Side-chain substitutions in a nanobody against an actinomycete DUF3168 protein

The starting design was a 119-residue nanobody whose three complementarity-determining regions (CDRs) all met its target, a DUF3168 domain-containing protein from Actinomycetes. All structures and binding effects described here were computed rather than measured.

Target sequence: MLLGSKRHPAVSVIVTYLAPKISVPIMNHAPANRPDSFVRVTRVGGVKKNIVTDGPMLTFECWHPVSAEALSMQILDLLENAPGEAVDYLGDDGKPHKAWLAFYEEVGAPTQHPDPEVPQTDRWVLTARLGISTNL

Starting nanobody sequence: QVQLVESGGGLVQAGGSLRLSCAASGSISSNNAMGWYRQAPGKQRELVATISSAGGTMYADSVKGRFTISRDNAKNTVYLQMNSLKPEDTAVYYCRHLDQRYDSYQEYWGQGTQVTVSS

Predicted structure:
Amino acid sequence: MLLGSKRHPAVSVIVTYLAPKISVPIMNHAPANRPDSFVRVTRVGGVKKNIVTDGPMLTFECWHPVSAEALSMQILDLLENAPGEAVDYLGDDGKPHKAWLAFYEEVGAPTQHPDPEVPQTDRWVLTARLGISTNL
Amino acid sequence: QVQLVESGGGLVQAGGSLRLSCAASGSISSNNAMGWYRQAPGKQRELVATISSAGGTMYADSVKGRFTISRDNAKNTVYLQMNSLKPEDTAVYYCRHLDQRYDSYQEYWGQGTQVTVSS
């Protein structure tokens, strides 16, 4: 048995955690048929905290034509309540894996960041560090 | 492939109540959200209420306290209880189903049901 097992794919874990709790699509990239309302999650850094806990830093682009701020606040609330939750996610190998959300750290509060090349919808962005653990 | 069947619309006097239903059938993922949107003549379609597969709800400000969204996961059916109806609620109400599968999604829309609120 290996202590300090390999890192969990952070974006897969957090998309799995969030998707059943929100009513807009959530993804790690902008799709070809881009919806006006969605959340895009991107890993932008972070370091391992210890042998069993990774500390990824994630950005959340919250897109909505009318209520992007409200969507970003919904995401923030869900992240703040995430510590202590287990996530059963589908790995790149097509198999189920389990991870635990160990902590939440605010890095950047939700801030309006519209894209002038995408005028039909608005964007609010937040950044957080989330602890992702192999064990309870 | 998801099919949506809406029911429960009609004509009602101001102050009255209606309950809309939307049954989803077909290949439905465990991660799905359902909701109601409405479109009045000459206006853009607007959000009324949504409910996630975990039961989280969101409402438009114009309907808070008057409308309640709920779902029956065993029947794959979403309901909108509309109380204290106003003439401004007159619109075609559309059921929307978002089927989220990991890093992909598909939206499905019902044909719409007319709600008319007379003064």

Residues are numbered sequentially along each chain, not by an antibody scheme. CDR1 and CDR2 sat around target Pro20 to Ser23, where a helix gives way to a loop, and binder Met58 reached target Gln74 on another helix. CDR3 followed the loop from target Ser23 toward Pro35 and also touched target Ser12 and Val15. Each design was made from, and compared with, the best one so far, called the parent. All substitutions were in the nanobody.

The first design, Thr50Pro + Arg96Tyr, replaced two hydrogen-bond partners of target Ser23, with Arg96 engaging its backbone. The pair was expected to reduce affinity greatly, and no reliable binding mode emerged. Proline cannot donate a hydrogen bond and may have distorted the strand, while tyrosine may not have reproduced arginine's reach.

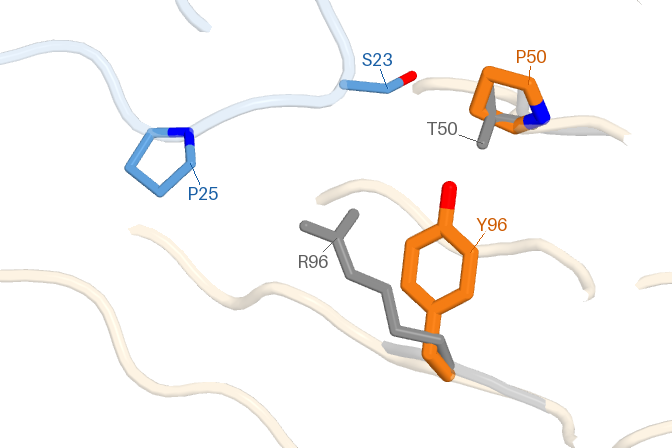
Thr50Pro + Arg96Tyr overlaid on the parent's pose near target Ser23 and Pro25, with old side chains in gray, new ones in orange and target residues in blue. These views use one predicted model apiece and draw its polar contacts as dashes; the text counts only contacts that most of the models share.

In Ala54Gly + Gln106Ser, the alanine had rested against target Lys21 and made a backbone hydrogen bond to Pro20, whereas the glutamine had no stable contact. Predicted binding was weaker. The placement of the nanobody became uncertain, possibly because glycine removed a packing methyl group and loosened CDR2.

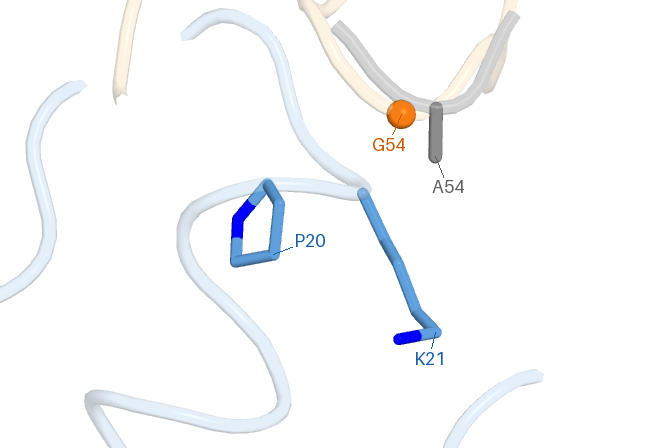
Ala54Gly beside target Pro20 and Lys21.

Asn31Pro + Gly56Phe changed a CDR1 residue lying against target Pro20 and a CDR2 glycine with no lasting contact. The result was a large predicted gain, and this design became the parent. Binder Pro31 covered target Ala19 as well as Pro20, Phe56 lay against target Lys21 and Leu78, and binder Gln100 also reached Ala19. Both substitutions plausibly buried more nonpolar surface, although their shares could not be separated.

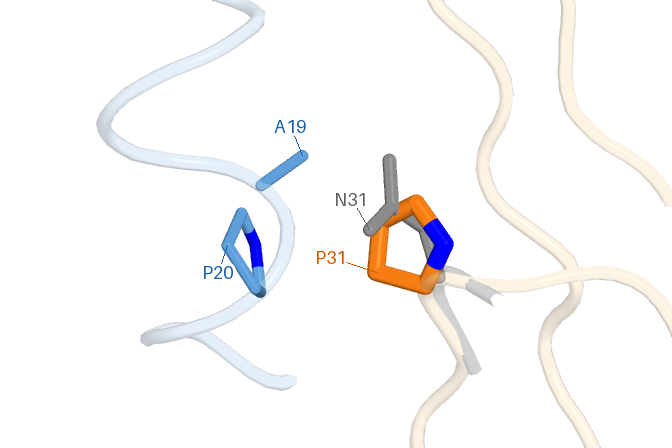
Asn31Pro beside target Ala19 and Pro20.

Phe56Trp + Tyr102Leu altered that phenylalanine, on target Lys21 and Leu78, and a CDR3 tyrosine touching target Ser12. The predicted effect was strongly negative. Trp56 kept the same partners and Leu102 met target Ser12 and Val15, but binder Met58 lost target Gln74. The larger indole may have shifted CDR2, or leucine may have been a poor stand-in for the phenol ring; the contacts alone did not account for so large a loss.

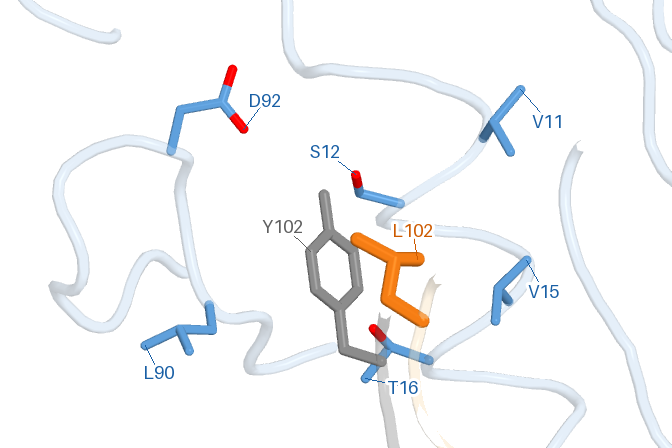
Tyr102Leu among target Val11, Ser12, Val15 and Thr16.

Ala54Glu + Gln106Tyr replaced the alanine against target Pro20 and Lys21 and the glutamine that had no regular partner. This combination was computed to be favorable and was carried forward as the new parent. Glu54 preserved the packing and backbone hydrogen bond and added a salt bridge to Lys21, while binder Met58 picked up target Leu71. Since Tyr106 made no stable contact, charge pairing was the likelier explanation, though it was not tested alone.

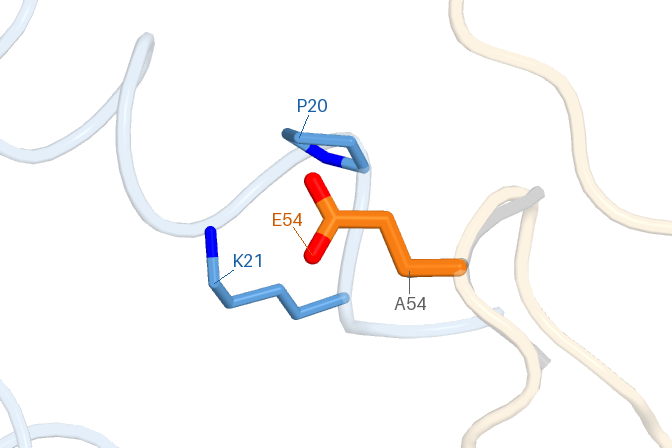
Ala54Glu beside target Pro20 and Lys21.

In Leu98Ser + Tyr102Phe, the leucine had covered target Val24 and Pro25, and in this parent the tyrosine had touched target Ser12 and Val15, hydrogen-bonding to the serine. A large loss was predicted. Ser98 only grazed target Ser23, and Phe102 had no persistent contact. Binder Arg96 lost its hydrogen bond, and Tyr105 parted from target Met27. Removing both a hydrophobic contact and a hydroxyl probably unsettled CDR3, despite a new contact between binder Asp103 and target His29.

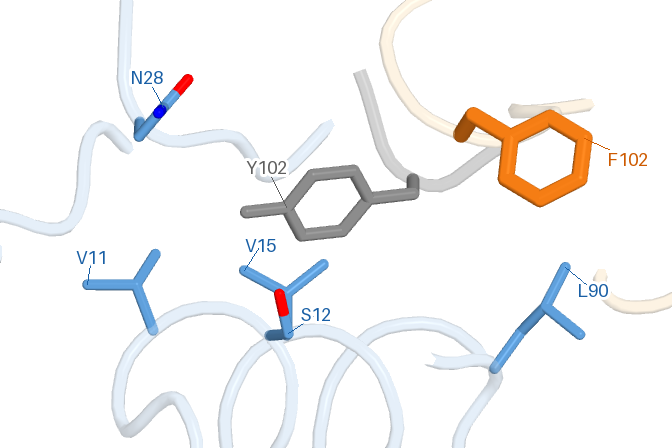
Tyr102Phe near target Ser12, Val15 and Asn28.

Arg96Asp + Tyr102Phe removed the arginine bonded to the backbone of target Ser23 and the hydroxyl bonded to target Ser12. The substitutions were expected to reduce affinity. Asp96 no longer engaged the target, and Phe102 lay against target Val15 and Asn28. Binder Gln100 traded its hydrogen bond to the target Ile26 backbone for bonds to Ala19 and Ile22, and Thr50 bonded to Ser23. These rearrangements apparently did not make up for the polar anchors removed.

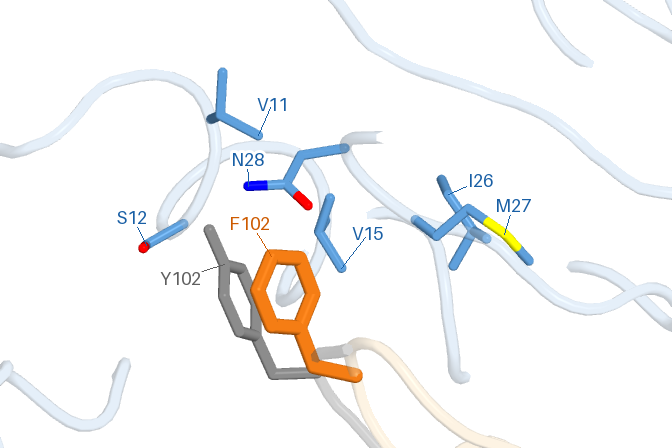
Tyr102Phe near target Ser12, Val15, Ile26 and Asn28.

Ser53Trp + Tyr105Phe changed a serine that touched target Pro20 and bonded to it backbone to backbone, and a tyrosine that lay on target Pro25, Met27 and Pro35 and bonded to the Asn33 backbone. Predicted binding was essentially unchanged, so the parent was retained. Trp53 kept the serine's interactions. Phe105 gave up the hydrogen bond but held its packing and added target Pro31, suggesting that the ring mattered more than the hydroxyl on this proline-rich surface.

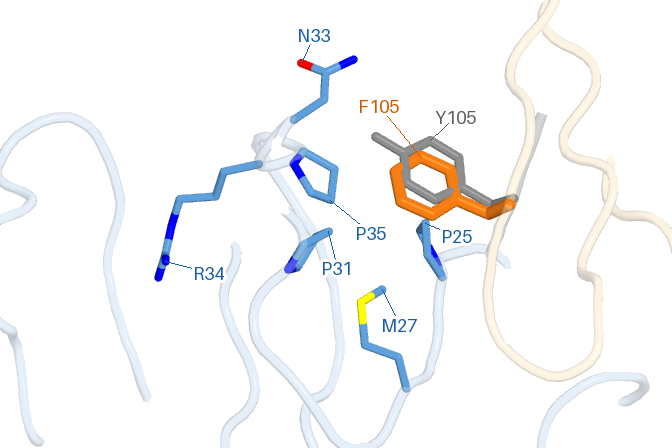
Tyr105Phe among target Pro25, Met27, Pro31, Asn33 and Pro35.

Glu54Arg + Gln100Asn reversed the charge paired with target Lys21 and shortened a glutamine that touched target Ala19, Pro25 and Ile26 and bonded to the Ile26 backbone. Predicted binding was much weaker. Asn100 maintained those interactions, whereas Arg54 placed a positive charge close to Lys21, and binder Met58 lost target Leu71. Repulsion in place of a salt bridge was the most likely cause.

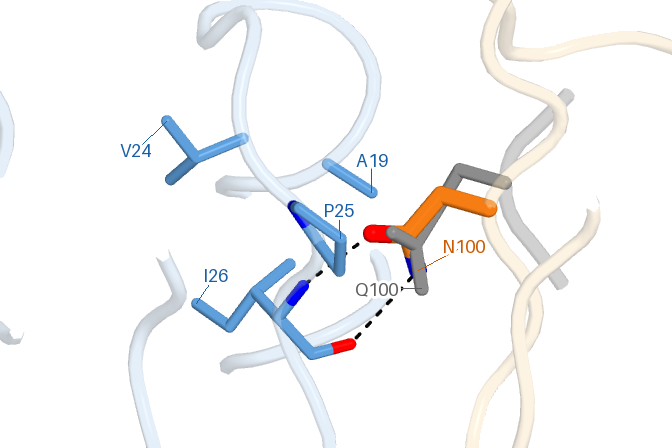
Gln100Asn beside target Ala19, Val24, Pro25 and Ile26.

Ala33Val + Tyr102Trp enlarged the CDR1 alanine against target Ser23 and the tyrosine at target Ser12 and Val15. This design was computed to be highly unfavorable and yielded no dependable pose. Valine may have crowded Ser23, and tryptophan may have been unable to reproduce the tyrosine's fit and hydrogen bond.

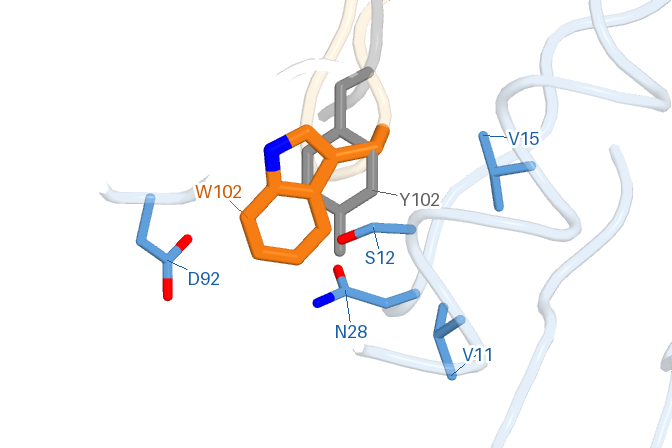
Tyr102Trp near target Val11, Ser12, Val15 and Asn28.

Ser53Ile + Phe56Leu put aliphatic side chains in place of the serine on target Pro20 and the ring on target Lys21 and Leu78. The predicted effect was about neutral, and the parent stayed. Ile53 still touched Pro20 but lost the backbone hydrogen bond, and Leu56 kept Lys21 while exchanging Leu78 for Gln74. New hydrogen bonds, from binder Ser52 to the Lys21 backbone and from the Thr57 backbone to Gln74, may have compensated.

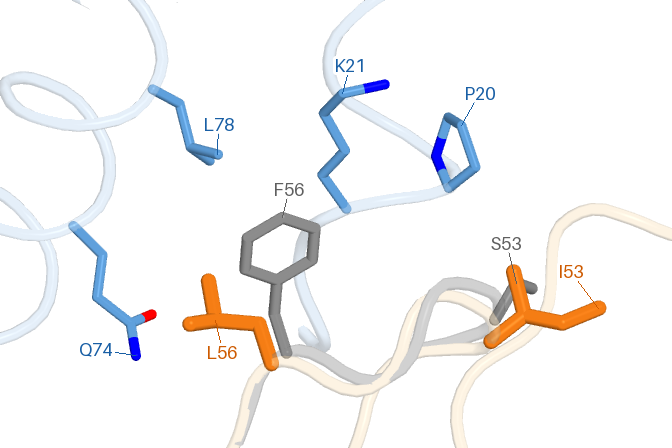
Ser53Ile + Phe56Leu with target Pro20, Lys21, Gln74 and Leu78.

Thr57Asp + Tyr105Asp introduced acids at a threonine that only brushed target Gln74 and at the tyrosine spanning target Pro25, Met27 and Pro35. The outcome was a large predicted loss, with no well-defined complex. Given that phenylalanine had been tolerated at 105, replacing the ring with a short, charged group on a nonpolar patch was the more plausible cause.

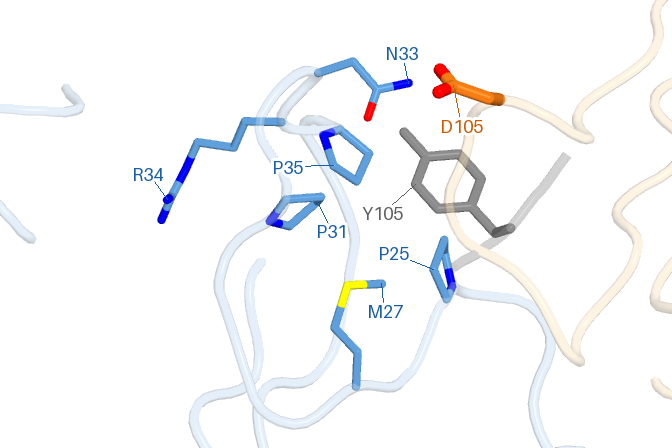
Tyr105Asp overlaid on the parent's pose near target Pro25, Met27, Pro31 and Pro35.

Glu54Gln + Leu98Arg neutralized the salt-bridge partner of target Lys21 and replaced the leucine on target Val24 and Pro25. Together they were expected to reduce affinity sharply, and the binding mode was unresolved. Because uncharged alanine at 54 had supported a defined complex, the long, charged arginine at a hydrophobic site may have been the greater problem.

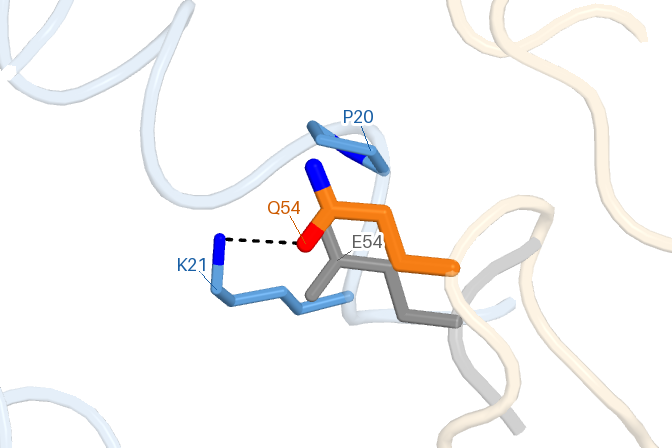
Glu54Gln beside target Pro20 and Lys21.

In Ala33Met + Ser52Arg, the alanine had touched target Ser23, and the serine had nestled against target Lys21 and Ile22, hydrogen-bonding to the Pro20 backbone and, through its own backbone, to Ser23. The predicted effect was strongly negative. No trustworthy pose was found, probably because these close-fitting positions left little room for long side chains.

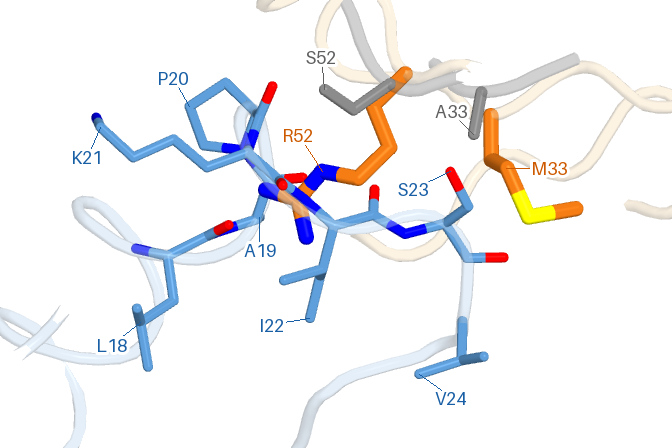
Ala33Met + Ser52Arg overlaid on the parent's pose along target Leu18 to Val24.

Ser52Leu + Thr57His changed the same serine, set against target Pro20 to Ser23, and the threonine at the edge of target Gln74. Predicted binding was far weaker, and the nanobody had no settled position. Leucine, like arginine, added bulk and removed the serine hydroxyl, which pointed to position 52, although a contribution from His57 could not be excluded.

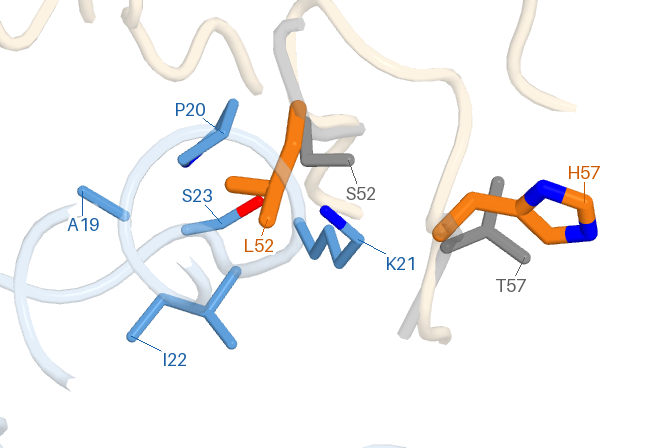
Ser52Leu + Thr57His overlaid on the parent's pose along target Ala19 to Ser23.

Thr57Ser + Leu98Pro trimmed the threonine that skimmed target Gln74 and replaced the leucine covering target Val24 and Pro25. The pair was computed to be markedly unfavorable. Ser57 had no stable contact, and Pro98 retained only Pro25. Elsewhere, binder Pro31, Ser52 and Phe56 lost target Ala19, Lys21 and Leu78, respectively, while CDR3 gained contacts at target Asn28 and Pro31. Proline may have reshaped CDR3 and shifted the whole nanobody.

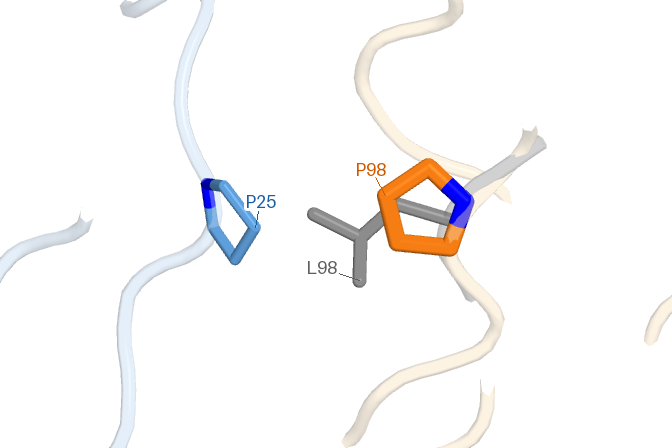
Leu98Pro beside target Pro25, with the parent overlaid on the new pose.

The best design overall carried Asn31Pro + Ala54Glu + Gly56Phe + Gln106Tyr. Its interface was modelled with confidence, and its predicted binding was much stronger than that of the starting design.

Final nanobody sequence: QVQLVESGGGLVQAGGSLRLSCAASGSISSPNAMGWYRQAPGKQRELVATISSEGFTMYADSVKGRFTISRDNAKNTVYLQMNSLKPEDTAVYYCRHLDQRYDSYYEYWGQGTQVTVSS

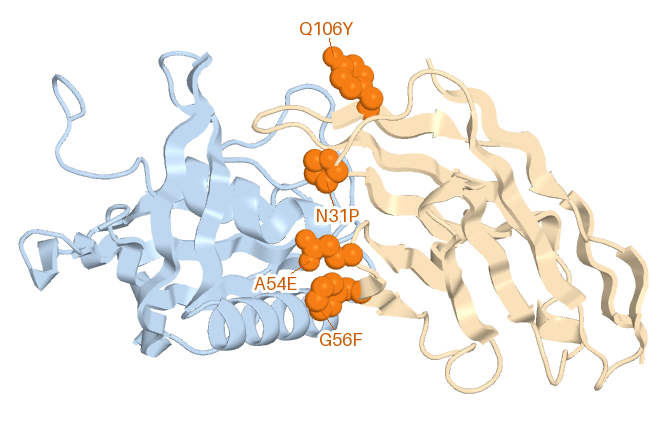
The whole final complex, with the target in pale blue, the nanobody in pale orange and side chains that differ from the start as orange spheres.

Because substitutions came in pairs, preferences at single positions remained inferences. The predictions favored a binder that followed the target from Ala19 to Ile26, bonding to its exposed backbone and covering its nonpolar side chains. In CDR1 and CDR2, that meant proline at 31 over target Ala19 and Pro20, small residues at 33 and 52, glutamate at 54 facing target Lys21, and phenylalanine or possibly leucine at 56. Binder Thr50 rested on target Ser23 and Met58 on target Ala70, Leu71 and Gln74, while position 53 accepted bulkier side chains.

In CDR3, the predictions favored arginine at 96 for the target Ser23 backbone, leucine at 98 on Val24 and Pro25, glutamine at 100 for the Ile26 backbone, tyrosine at 102 by Ser12 and Val15, and an aromatic ring at 105 across Pro25, Met27 and Pro35. They argued against added bulk at binder positions 33 and 52, a positive charge at 54, replacement of Arg96, Leu98 or Tyr102, and charged side chains on the nonpolar surface around target Pro25.